Substitutions in a nanobody against a bacterial DUF1330 protein

The target was a bacterial DUF1330 domain-containing protein, and the site was a helical surface formed by two separate stretches of its chain. The binder was a nanobody (VHH). All structures and effects on binding described here came from computational prediction, not laboratory measurement.

Target sequence: MAAYLLGQVNIKDPTLWQQYVKAVGESLTPYKAKVLLRGQWHKQLVGSSQFEQSVVIEFGSGEQLESWFHSPTYQSLVPLRDKAAEVHISSYSN

Starting nanobody, numbered sequentially rather than by an antibody scheme: QVQLQESGGGLVQPGGSLRLSCAASGLTFEYYVMSWYRQAPGKERELVATTFSDLPSSQYADSVKGRFTISRDNAKNTVSLQMNSLKPEDTAVYYCNLASTSKRGLSEYWGQGTQVTVSS

Computed backbone of the complex, before any changes:
């Protein structure tokens, strides 16, 4: 039912990243999505890969998540995202 | 081939206004970001303002918020920067930037720059 976006981020340009984060927040409003976590890397407990930051965003459904991700509004932010950071984005469902 | 041409720079007194313009030619991307950057002598280039092809709001550096307004004319593929209440610290070369992402990756384009000088 609910769907979750997991973003994992290595920031290249912190100023551009802050602009992207603000713009993403505006793009999420029509979808009633909730940012559940925005976490900074602290320590590697198991495994060998790491990212500086992780984010979890909750959507009411997978359809809502995909509608947002493919929307013209979000897609127009992608060049800023790619200038600002290396990102891995995946989605999960319950 | 995307090319960017800036115009509108010049000399102005503190408190004055200028309007910069950036015309994009050869633009074939569906989604893109256009930004203004500036570089003062001896300083690193800094982002000033950003506009998006399909998000109506714009983003600004804290130092110019409330004084500068970025706007776009999609019919002419032009982005403008209205600069009000100019201060000596706004003196810099201003550069237009366009970025887009495709399956082939990020593409980035820069204009040649236009000088803005704020001095009494």
């Amino acid at each position: 039912m609910a769907a979750y976006l997991l973003g994992q981020v290595n920031i290249k340009d912190p100023t551009l990243w802050q602009q992207y984060v603000k713009a993403v927040g505006e793009s999420l409003t029509p979808y009633k999505a909730k940012v559940l976590l925005r976490g900074q890397w602290h320590k590697q407990l198991v495994g060998s890969s790491q990212f500086e930051q992780s984010v979890v965003i909750e959507f009411g459904s997978g359809e809502q998540l995909e509608s947002w991700f493919h929307s013209p509004t979000y897609q127009s932010l992608v060049p800023l995202r790619d200038k600002a950071a290396e990102v891995h984005i995946s989605s999960y469902s319950n | 081939q995307v090319q960017l041409q800036e115009s509108g720079g010049g000399l102005v007194q503190p408190g004055g206004s200028l309007r910069l313009s950036c015309a994009a030619s050869g633009l074939t991307f569906e989604y893109y970001v256009m930004s203004w950057y500036r570089q003062a002598p001896g300083k690193e280039r800094e982002l000033v303002a950003t506009t998006f092809s399909d998000l109506p709001s714009s983003q600004y550096a804290d130092s110019v918020k409330g004084r500068f307004t970025i706007s776009r004319d999609n019919a002419k593929n032009t982005v403008s920067l209205q600069m009000n209440s100019l201060k000596p610290e706004d003196t810099a070369v201003y550069y237009c930037n366009l970025a887009s992402t495709s399956k082939r990756g990020l593409s980035e384009y820069w204009g040649q720059g236009t000088q803005v000088t704020v001095s009494s």

In the starting model, CDR1 lay against the target between Pro72 and Leu80, CDR2 bridged that stretch and the one from Gln19 to Glu26, and CDR3 reached Val78 through Lys83. A script chose the substitutions, always in the nanobody. Each trial was built on and compared with the best design so far, called the reference.

Trial 1 put arginine in place of Tyr31, a CDR1 residue that rested against the target's Pro72, Gln75 and Ser76. The variant was expected to show weaker binding than the reference and was dropped. Arginine still reached Gln75 and Ser76 but lost Pro72, suggesting that a flexible, charged chain could not reproduce the fit of an aromatic ring against proline.

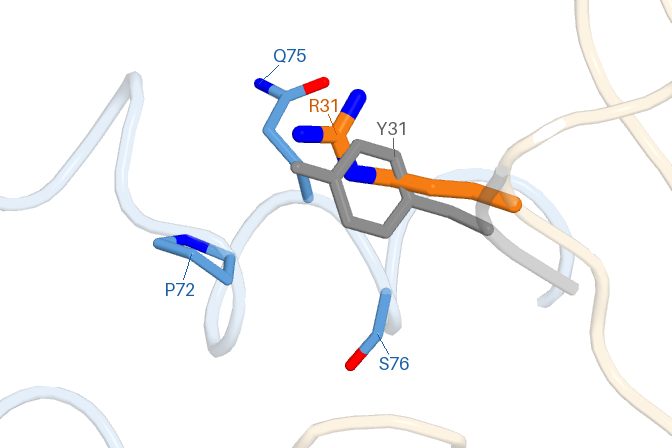
Arginine (orange) in place of Tyr31 (gray), with the target's Pro72, Gln75 and Ser76 in blue. The close-ups each come from a single predicted structure, whose polar contacts are dashed; the text counts only contacts that most of the models share.

Trial 2 put serine in place of Phe29 in CDR1, which had no consistent contact with the target. This was predicted to leave the nanobody a far poorer binder, so the reference stayed. The variant could not be placed reliably on the target. The phenylalanine may have supported the loop, but no interface contact explained the result.

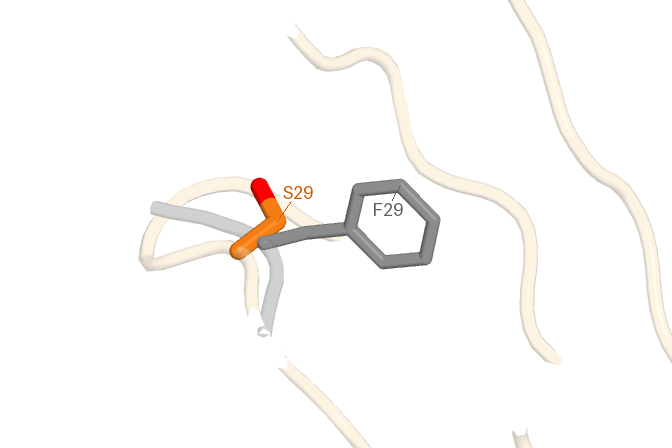
Serine in place of Phe29, overlaid on the earlier design's pose, with no target residue near enough to draw.

Trial 3 combined alanine in place of Asp54 in CDR2 with arginine in place of Lys103 in CDR3. Asp54 had touched the target's Pro72 and Ser76 and made a backbone hydrogen bond to Thr73, while Lys103 had no regular partner. The call was that predicted binding went up, and the pair entered the reference. Ala54 kept Pro72, and both it and the neighboring Leu55 formed backbone hydrogen bonds to the target's Ser76, while Arg103 remained unengaged. A smaller, uncharged residue may have let CDR2 settle better, though neither substitution was tested alone.

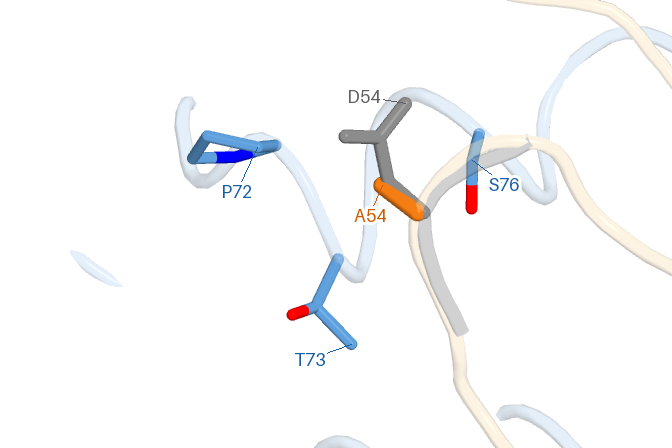
Alanine in place of Asp54, with the target's Pro72, Thr73 and Ser76.

Trial 4 placed phenylalanine in place of Val33, the CDR1 residue that sat against the target's Pro79 and Leu80. The modelled interface was plausibly far less stable, and valine was retained. No dependable binding orientation emerged. Although both side chains are hydrophobic, the ring was probably too large for the space.

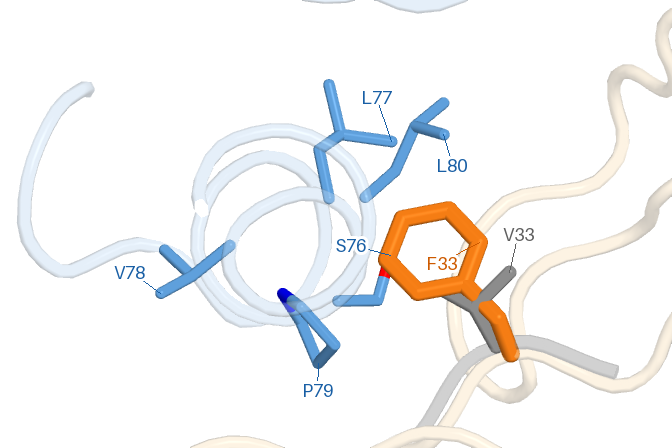
Phenylalanine in place of Val33, overlaid on the earlier design's pose, with the target's Ser76 through Leu80.

Trial 5 tried histidine in place of Tyr31, whose ring still covered the target's Pro72, Gln75 and Ser76. The variant was expected to bind far more weakly than the reference and was discarded. The nanobody adopted a different pose, in which His31 had no lasting hold on the target. A smaller, more polar ring apparently could not anchor this patch.

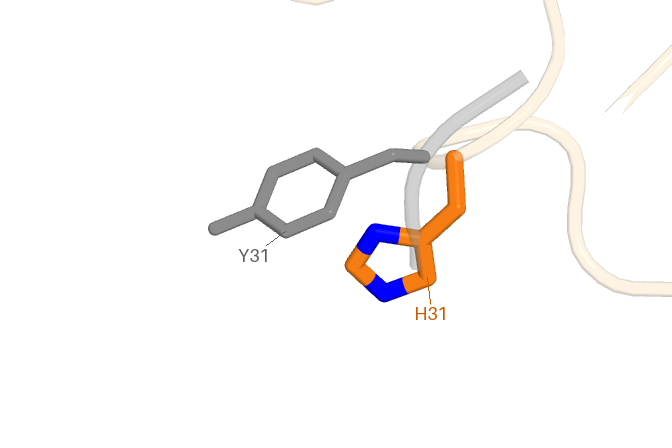
Histidine in place of Tyr31, with the old binder overlaid on the new pose and no target residue near enough to draw.

Trial 6 again put serine in place of Phe29, still without a regular target partner, this time alongside the binder's Ala54 and Arg103. It was predicted to make the nanobody a better binder and was carried forward. Ser29 did not engage the target either. Elsewhere, the binder's Lys65 was no longer close to the like-charged target Lys22, and its Thr101 stopped packing against target Asp82. Less repulsion might have helped, but the contacts did not explain the reversal from trial 2, which could reflect the changed background or variability in the prediction.

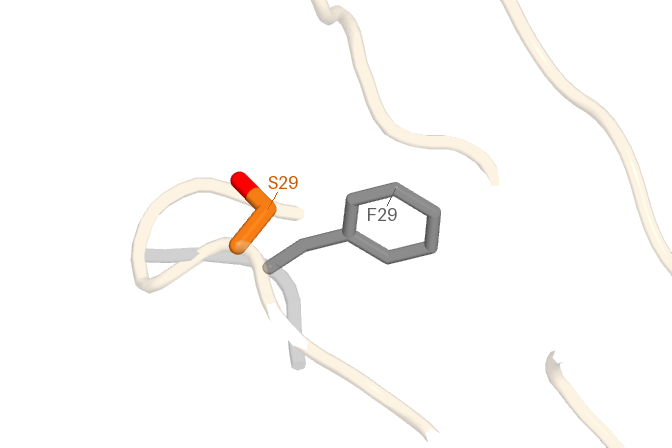
Serine in place of Phe29, with no target residue close enough to show.

Trial 7 put isoleucine in place of Ser57, a CDR2 residue hydrogen-bonded to the target's Glu26. Here the call was that computed binding went down, so serine stayed. Isoleucine lay against target Ala23 and Glu26, and the binder's Gln59 gained a hydrogen bond to target Gln19. Those gains apparently did not make up for taking a hydroxyl away from a carboxylate and leaving hydrocarbon beside it.

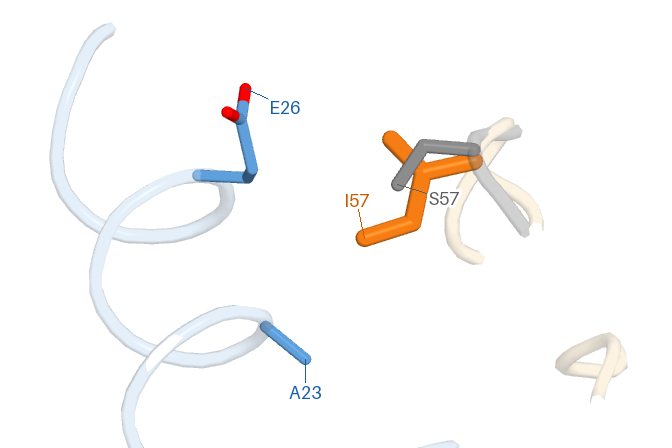
Isoleucine in place of Ser57, with the target's Ala23 and Glu26.

Trial 8 tested threonine in place of Val33, which touched the target's Pro79 and Leu80. The predicted interface was plausibly much less stable, and the variant was dropped. Threonine hydrogen-bonded to the backbone of target Ser76 but lost valine's packing. The binder also lost the contacts of Tyr31 with target Ser76 and Ala99 with target Lys83, plus the bond from Gln59 to the target's Gln19 backbone. Since threonine is nearly valine's shape, polarity was the likely problem.

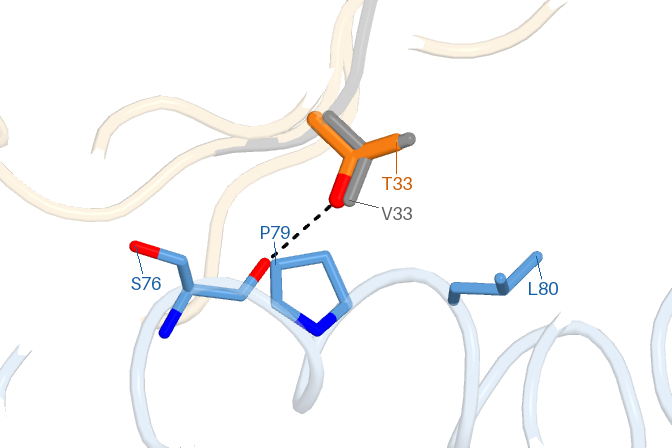
Threonine in place of Val33, with the target's Ser76, Pro79 and Leu80.

Trial 9 put phenylalanine in place of Tyr31, removing the hydroxyl from the ring that met the target's Pro72, Gln75 and Ser76. Binding was expected to be on par with the reference, which stayed unchanged. Phenylalanine touched the same residues. Taken with the arginine and histidine trials, this suggested that the six-membered ring did the work and the hydroxyl added little.

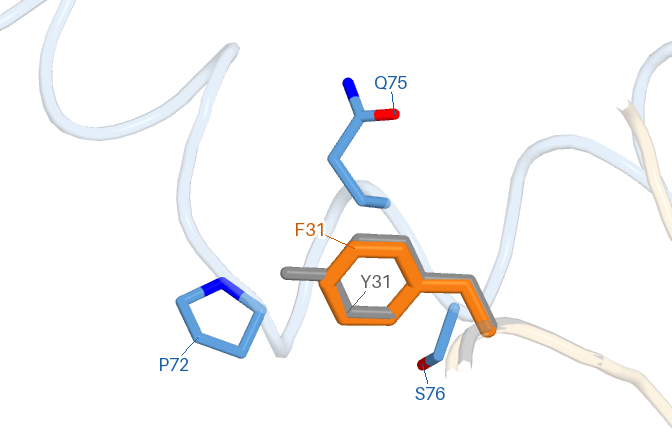
Phenylalanine in place of Tyr31, with the target's Pro72, Gln75 and Ser76.

Trial 10 introduced lysine in place of Leu106, a CDR3 residue lying across the target's Pro79, Asp82 and Lys83. This was predicted to leave a poorer binder and was not kept. Lysine held on to Asp82 alone and came near the target's Lys12. Lost hydrophobic packing and repulsion between positive charges probably both contributed.

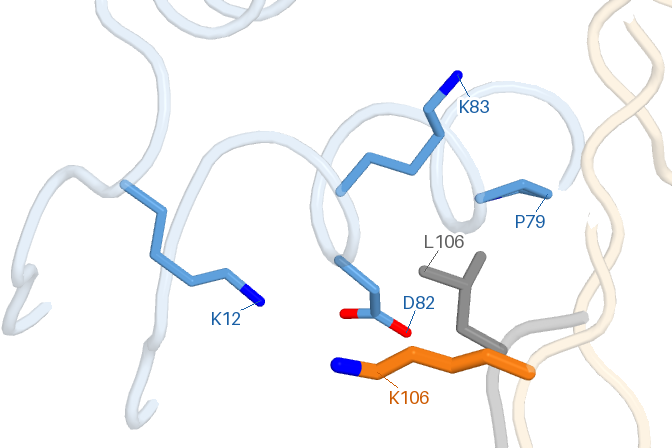
Lysine in place of Leu106, with the target's Lys12, Pro79, Asp82 and Lys83.

Trial 11 put leucine in place of Ala99 in CDR3, which touched the target's Lys83. The call was a rise in predicted binding, and this became the reference. Leucine reached target Pro79 as well as Lys83. Meanwhile, the binder's Tyr37 and Asn97 lost their hydrogen bonds to Lys83, and its Val33 lost contact with target Leu80. Covering more nonpolar surface seemingly outweighed these losses, perhaps because water readily replaces hydrogen bonds to a surface lysine.

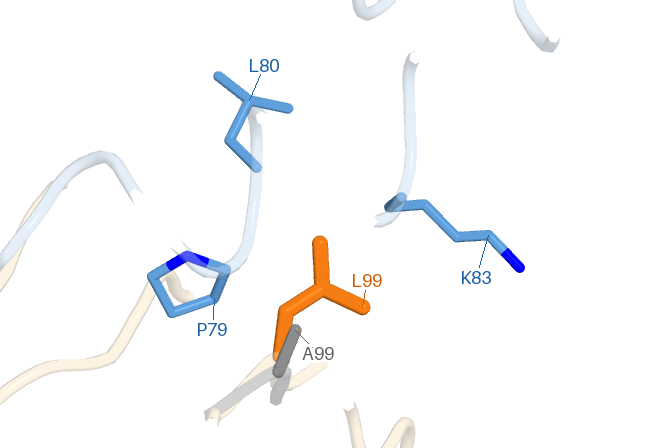
Leucine in place of Ala99, with the target's Pro79, Leu80 and Lys83.

Trial 12 tried threonine in place of Gln59, a CDR2 residue that lay along the target's Gln19 and Lys22 and hydrogen-bonded to the Gln19 backbone. The modelled interface was plausibly less stable, so glutamine remained. Threonine made its own hydrogen bond to Gln19, and the binder's Leu55 picked up target Glu26, but glutamine's packing was gone. The shorter chain probably lacked the necessary reach.

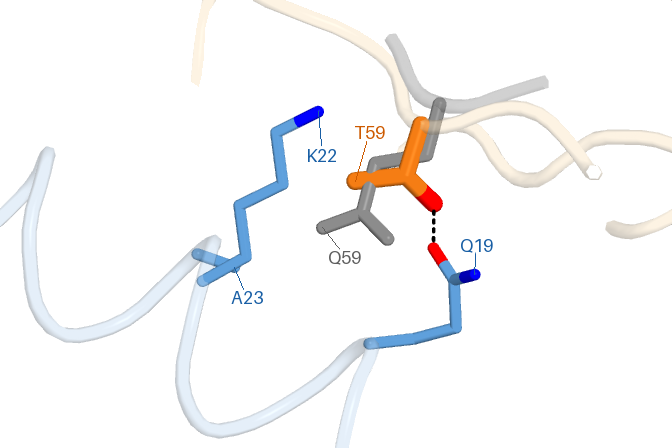
Threonine in place of Gln59, with the target's Gln19, Lys22 and Ala23.

Trial 13 put phenylalanine in place of Tyr32 in CDR1, which only grazed the target's Ser76 and Pro79. The variant was expected to bind about as well as the reference and was not adopted. Phenylalanine made the same marginal contacts, so the hydroxyl appeared to contribute little.

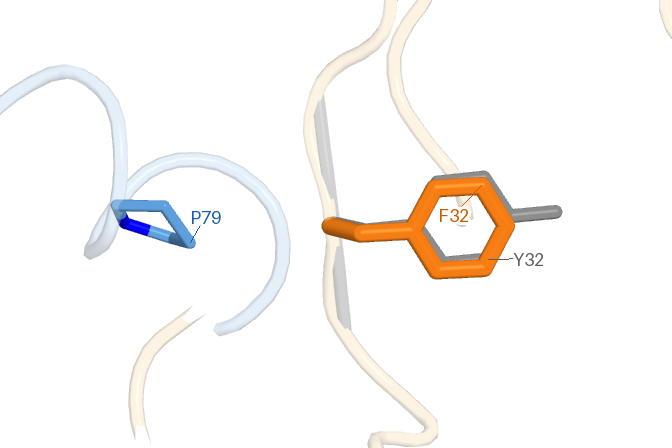
Phenylalanine in place of Tyr32, with the target's Pro79.

Trial 14 paired leucine in place of Ser53 with phenylalanine in place of Leu55, both in CDR2. Ser53 had merely brushed the target's Ser76, whereas Leu55 made a backbone hydrogen bond to it and nestled against target Ala23, Ser27 and Leu77. Together they were predicted to give a poorer binder, and neither was kept. Leu53 stayed peripheral. Phe55 touched target Ala23, Glu26, Ser27 and Thr73 but lost Leu77 and the Ser76 bond, while the binder's Ala54 regained a backbone bond to Ser76 that had lapsed. The ring may have fitted less deeply, but the two substitutions' effects could not be separated.

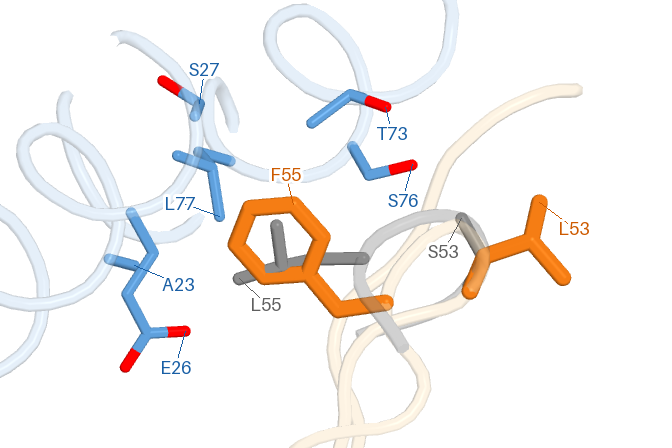
Phenylalanine in place of Leu55 and leucine in place of Ser53, with the target's Ala23, Glu26, Ser27, Thr73, Ser76 and Leu77.

Trial 15 put leucine in place of Phe52, the CDR2 ring that spanned the target's Ala23, Leu77 and Leu80. The call was a steep fall in predicted binding, and phenylalanine stayed. The variant's position on the target was too uncertain to assign contacts. Leucine presumably lacked the broad, flat surface needed to bridge both stretches of the site.

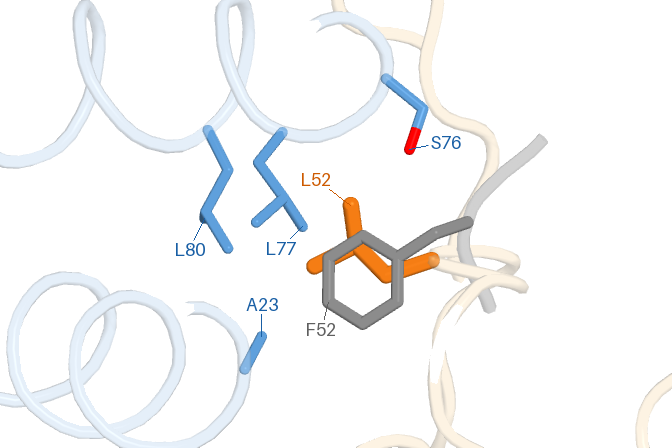
Leucine in place of Phe52, with the target's Ala23, Ser76, Leu77 and Leu80.

Trial 16 tested serine in place of Thr50, a CDR2 residue hydrogen-bonded to the target's Gln19. The computed interface was plausibly far less stable, and the variant was set aside. It gave no trustworthy pose, even though serine retains a hydroxyl. Threonine's methyl group may have oriented that hydroxyl or supported the surrounding strand.

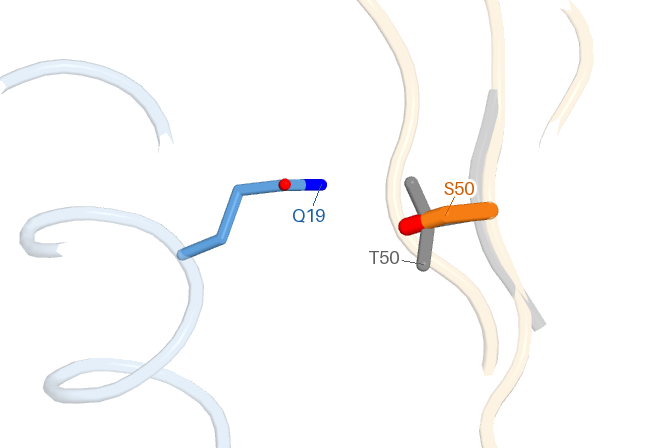
Serine in place of Thr50, overlaid on the earlier design's pose, with the target's Gln19.

Trial 17 put threonine in place of Ser100 in CDR3, which made only glancing contact with the target's Pro79. Binding was expected to roughly match the reference, so serine remained. Threonine was just as peripheral, and its extra methyl group probably found nothing useful to cover.

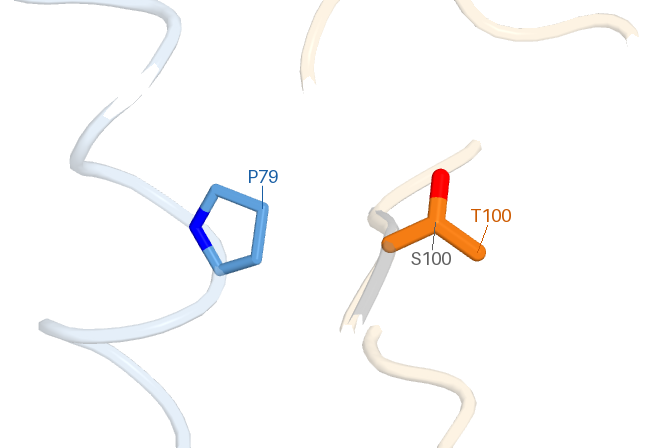
Threonine in place of Ser100, with the target's Pro79.

Trial 18 tried leucine in place of Ala54, the CDR2 residue beside the target's Pro72. This was predicted to leave the nanobody a poorer binder and was dropped. Leucine touched target Pro72 and Ser76 and made a backbone hydrogen bond to Thr73, as the original aspartate had. The binder's Leu55 traded target Leu77 for Glu26, and its Val33 lost target Pro79. Extra bulk seemingly shifted the loops off their hydrophobic partners.

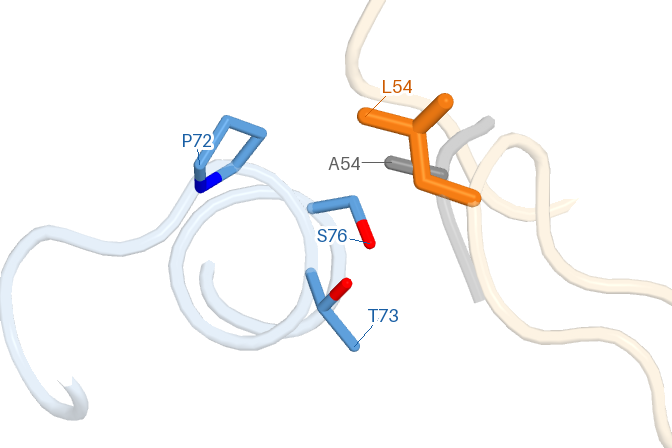
Leucine in place of Ala54, with the target's Pro72, Thr73 and Ser76.

The best design overall came from trial 11. It carried serine in place of Phe29, alanine in place of Asp54, leucine in place of Ala99 and arginine in place of Lys103. It was predicted to bind far better than the starting nanobody, with a confidently modelled interface.

Final sequence: QVQLQESGGGLVQPGGSLRLSCAASGLTSEYYVMSWYRQAPGKERELVATTFSALPSSQYADSVKGRFTISRDNAKNTVSLQMNSLKPEDTAVYYCNLLSTSRRGLSEYWGQGTQVTVSS

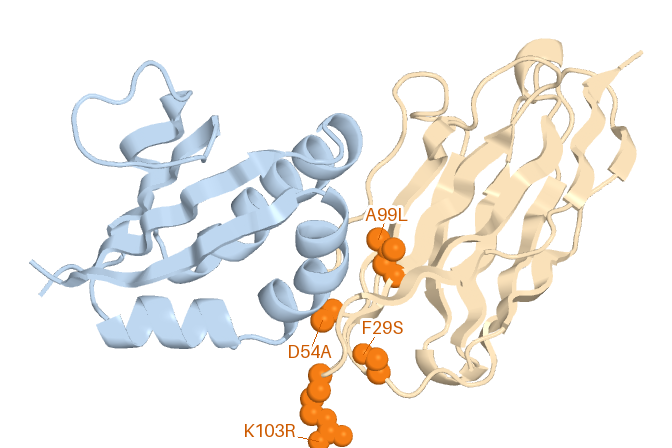
The whole final complex, with the target in pale blue, the binder in pale orange and side chains that differ from the start as orange spheres.

Taken together, the predictions favored a closely fitted hydrophobic center. On the binder, that meant phenylalanine at 52 against target Ala23, Leu77 and Leu80, a compact, nonpolar valine at 33 against target Pro79, and tyrosine or phenylalanine at 31 over target Pro72. Leucines at 99 and 106 suited the target's Pro79 and Lys83, where the binder's untested Glu108 kept a salt bridge. In CDR2, a small residue at 54 and leucine at 55 were preferred, although part of that evidence came from paired substitutions.

Around that center, the predictions favored polar binder residues of particular shapes: Thr50 bonding to target Gln19, Ser57 bonding to target Glu26, and the long Gln59 lying along target Gln19 and Lys22. Binder positions 32 and 100 tolerated conservative changes. The binder's Ser29 and Arg103 offered no general rule, since neither held the target, and its Lys65 was back near target Lys22 in the final model.

The predictions disfavored extra bulk at binder positions 33 and 54, polarity at 33, arginine or histidine at 31, lysine at 106, isoleucine at 57, and smaller side chains at 50, 52 and 59. They rewarded added size where it reached more nonpolar surface, as at 99, and otherwise mostly favored preserving the existing fit.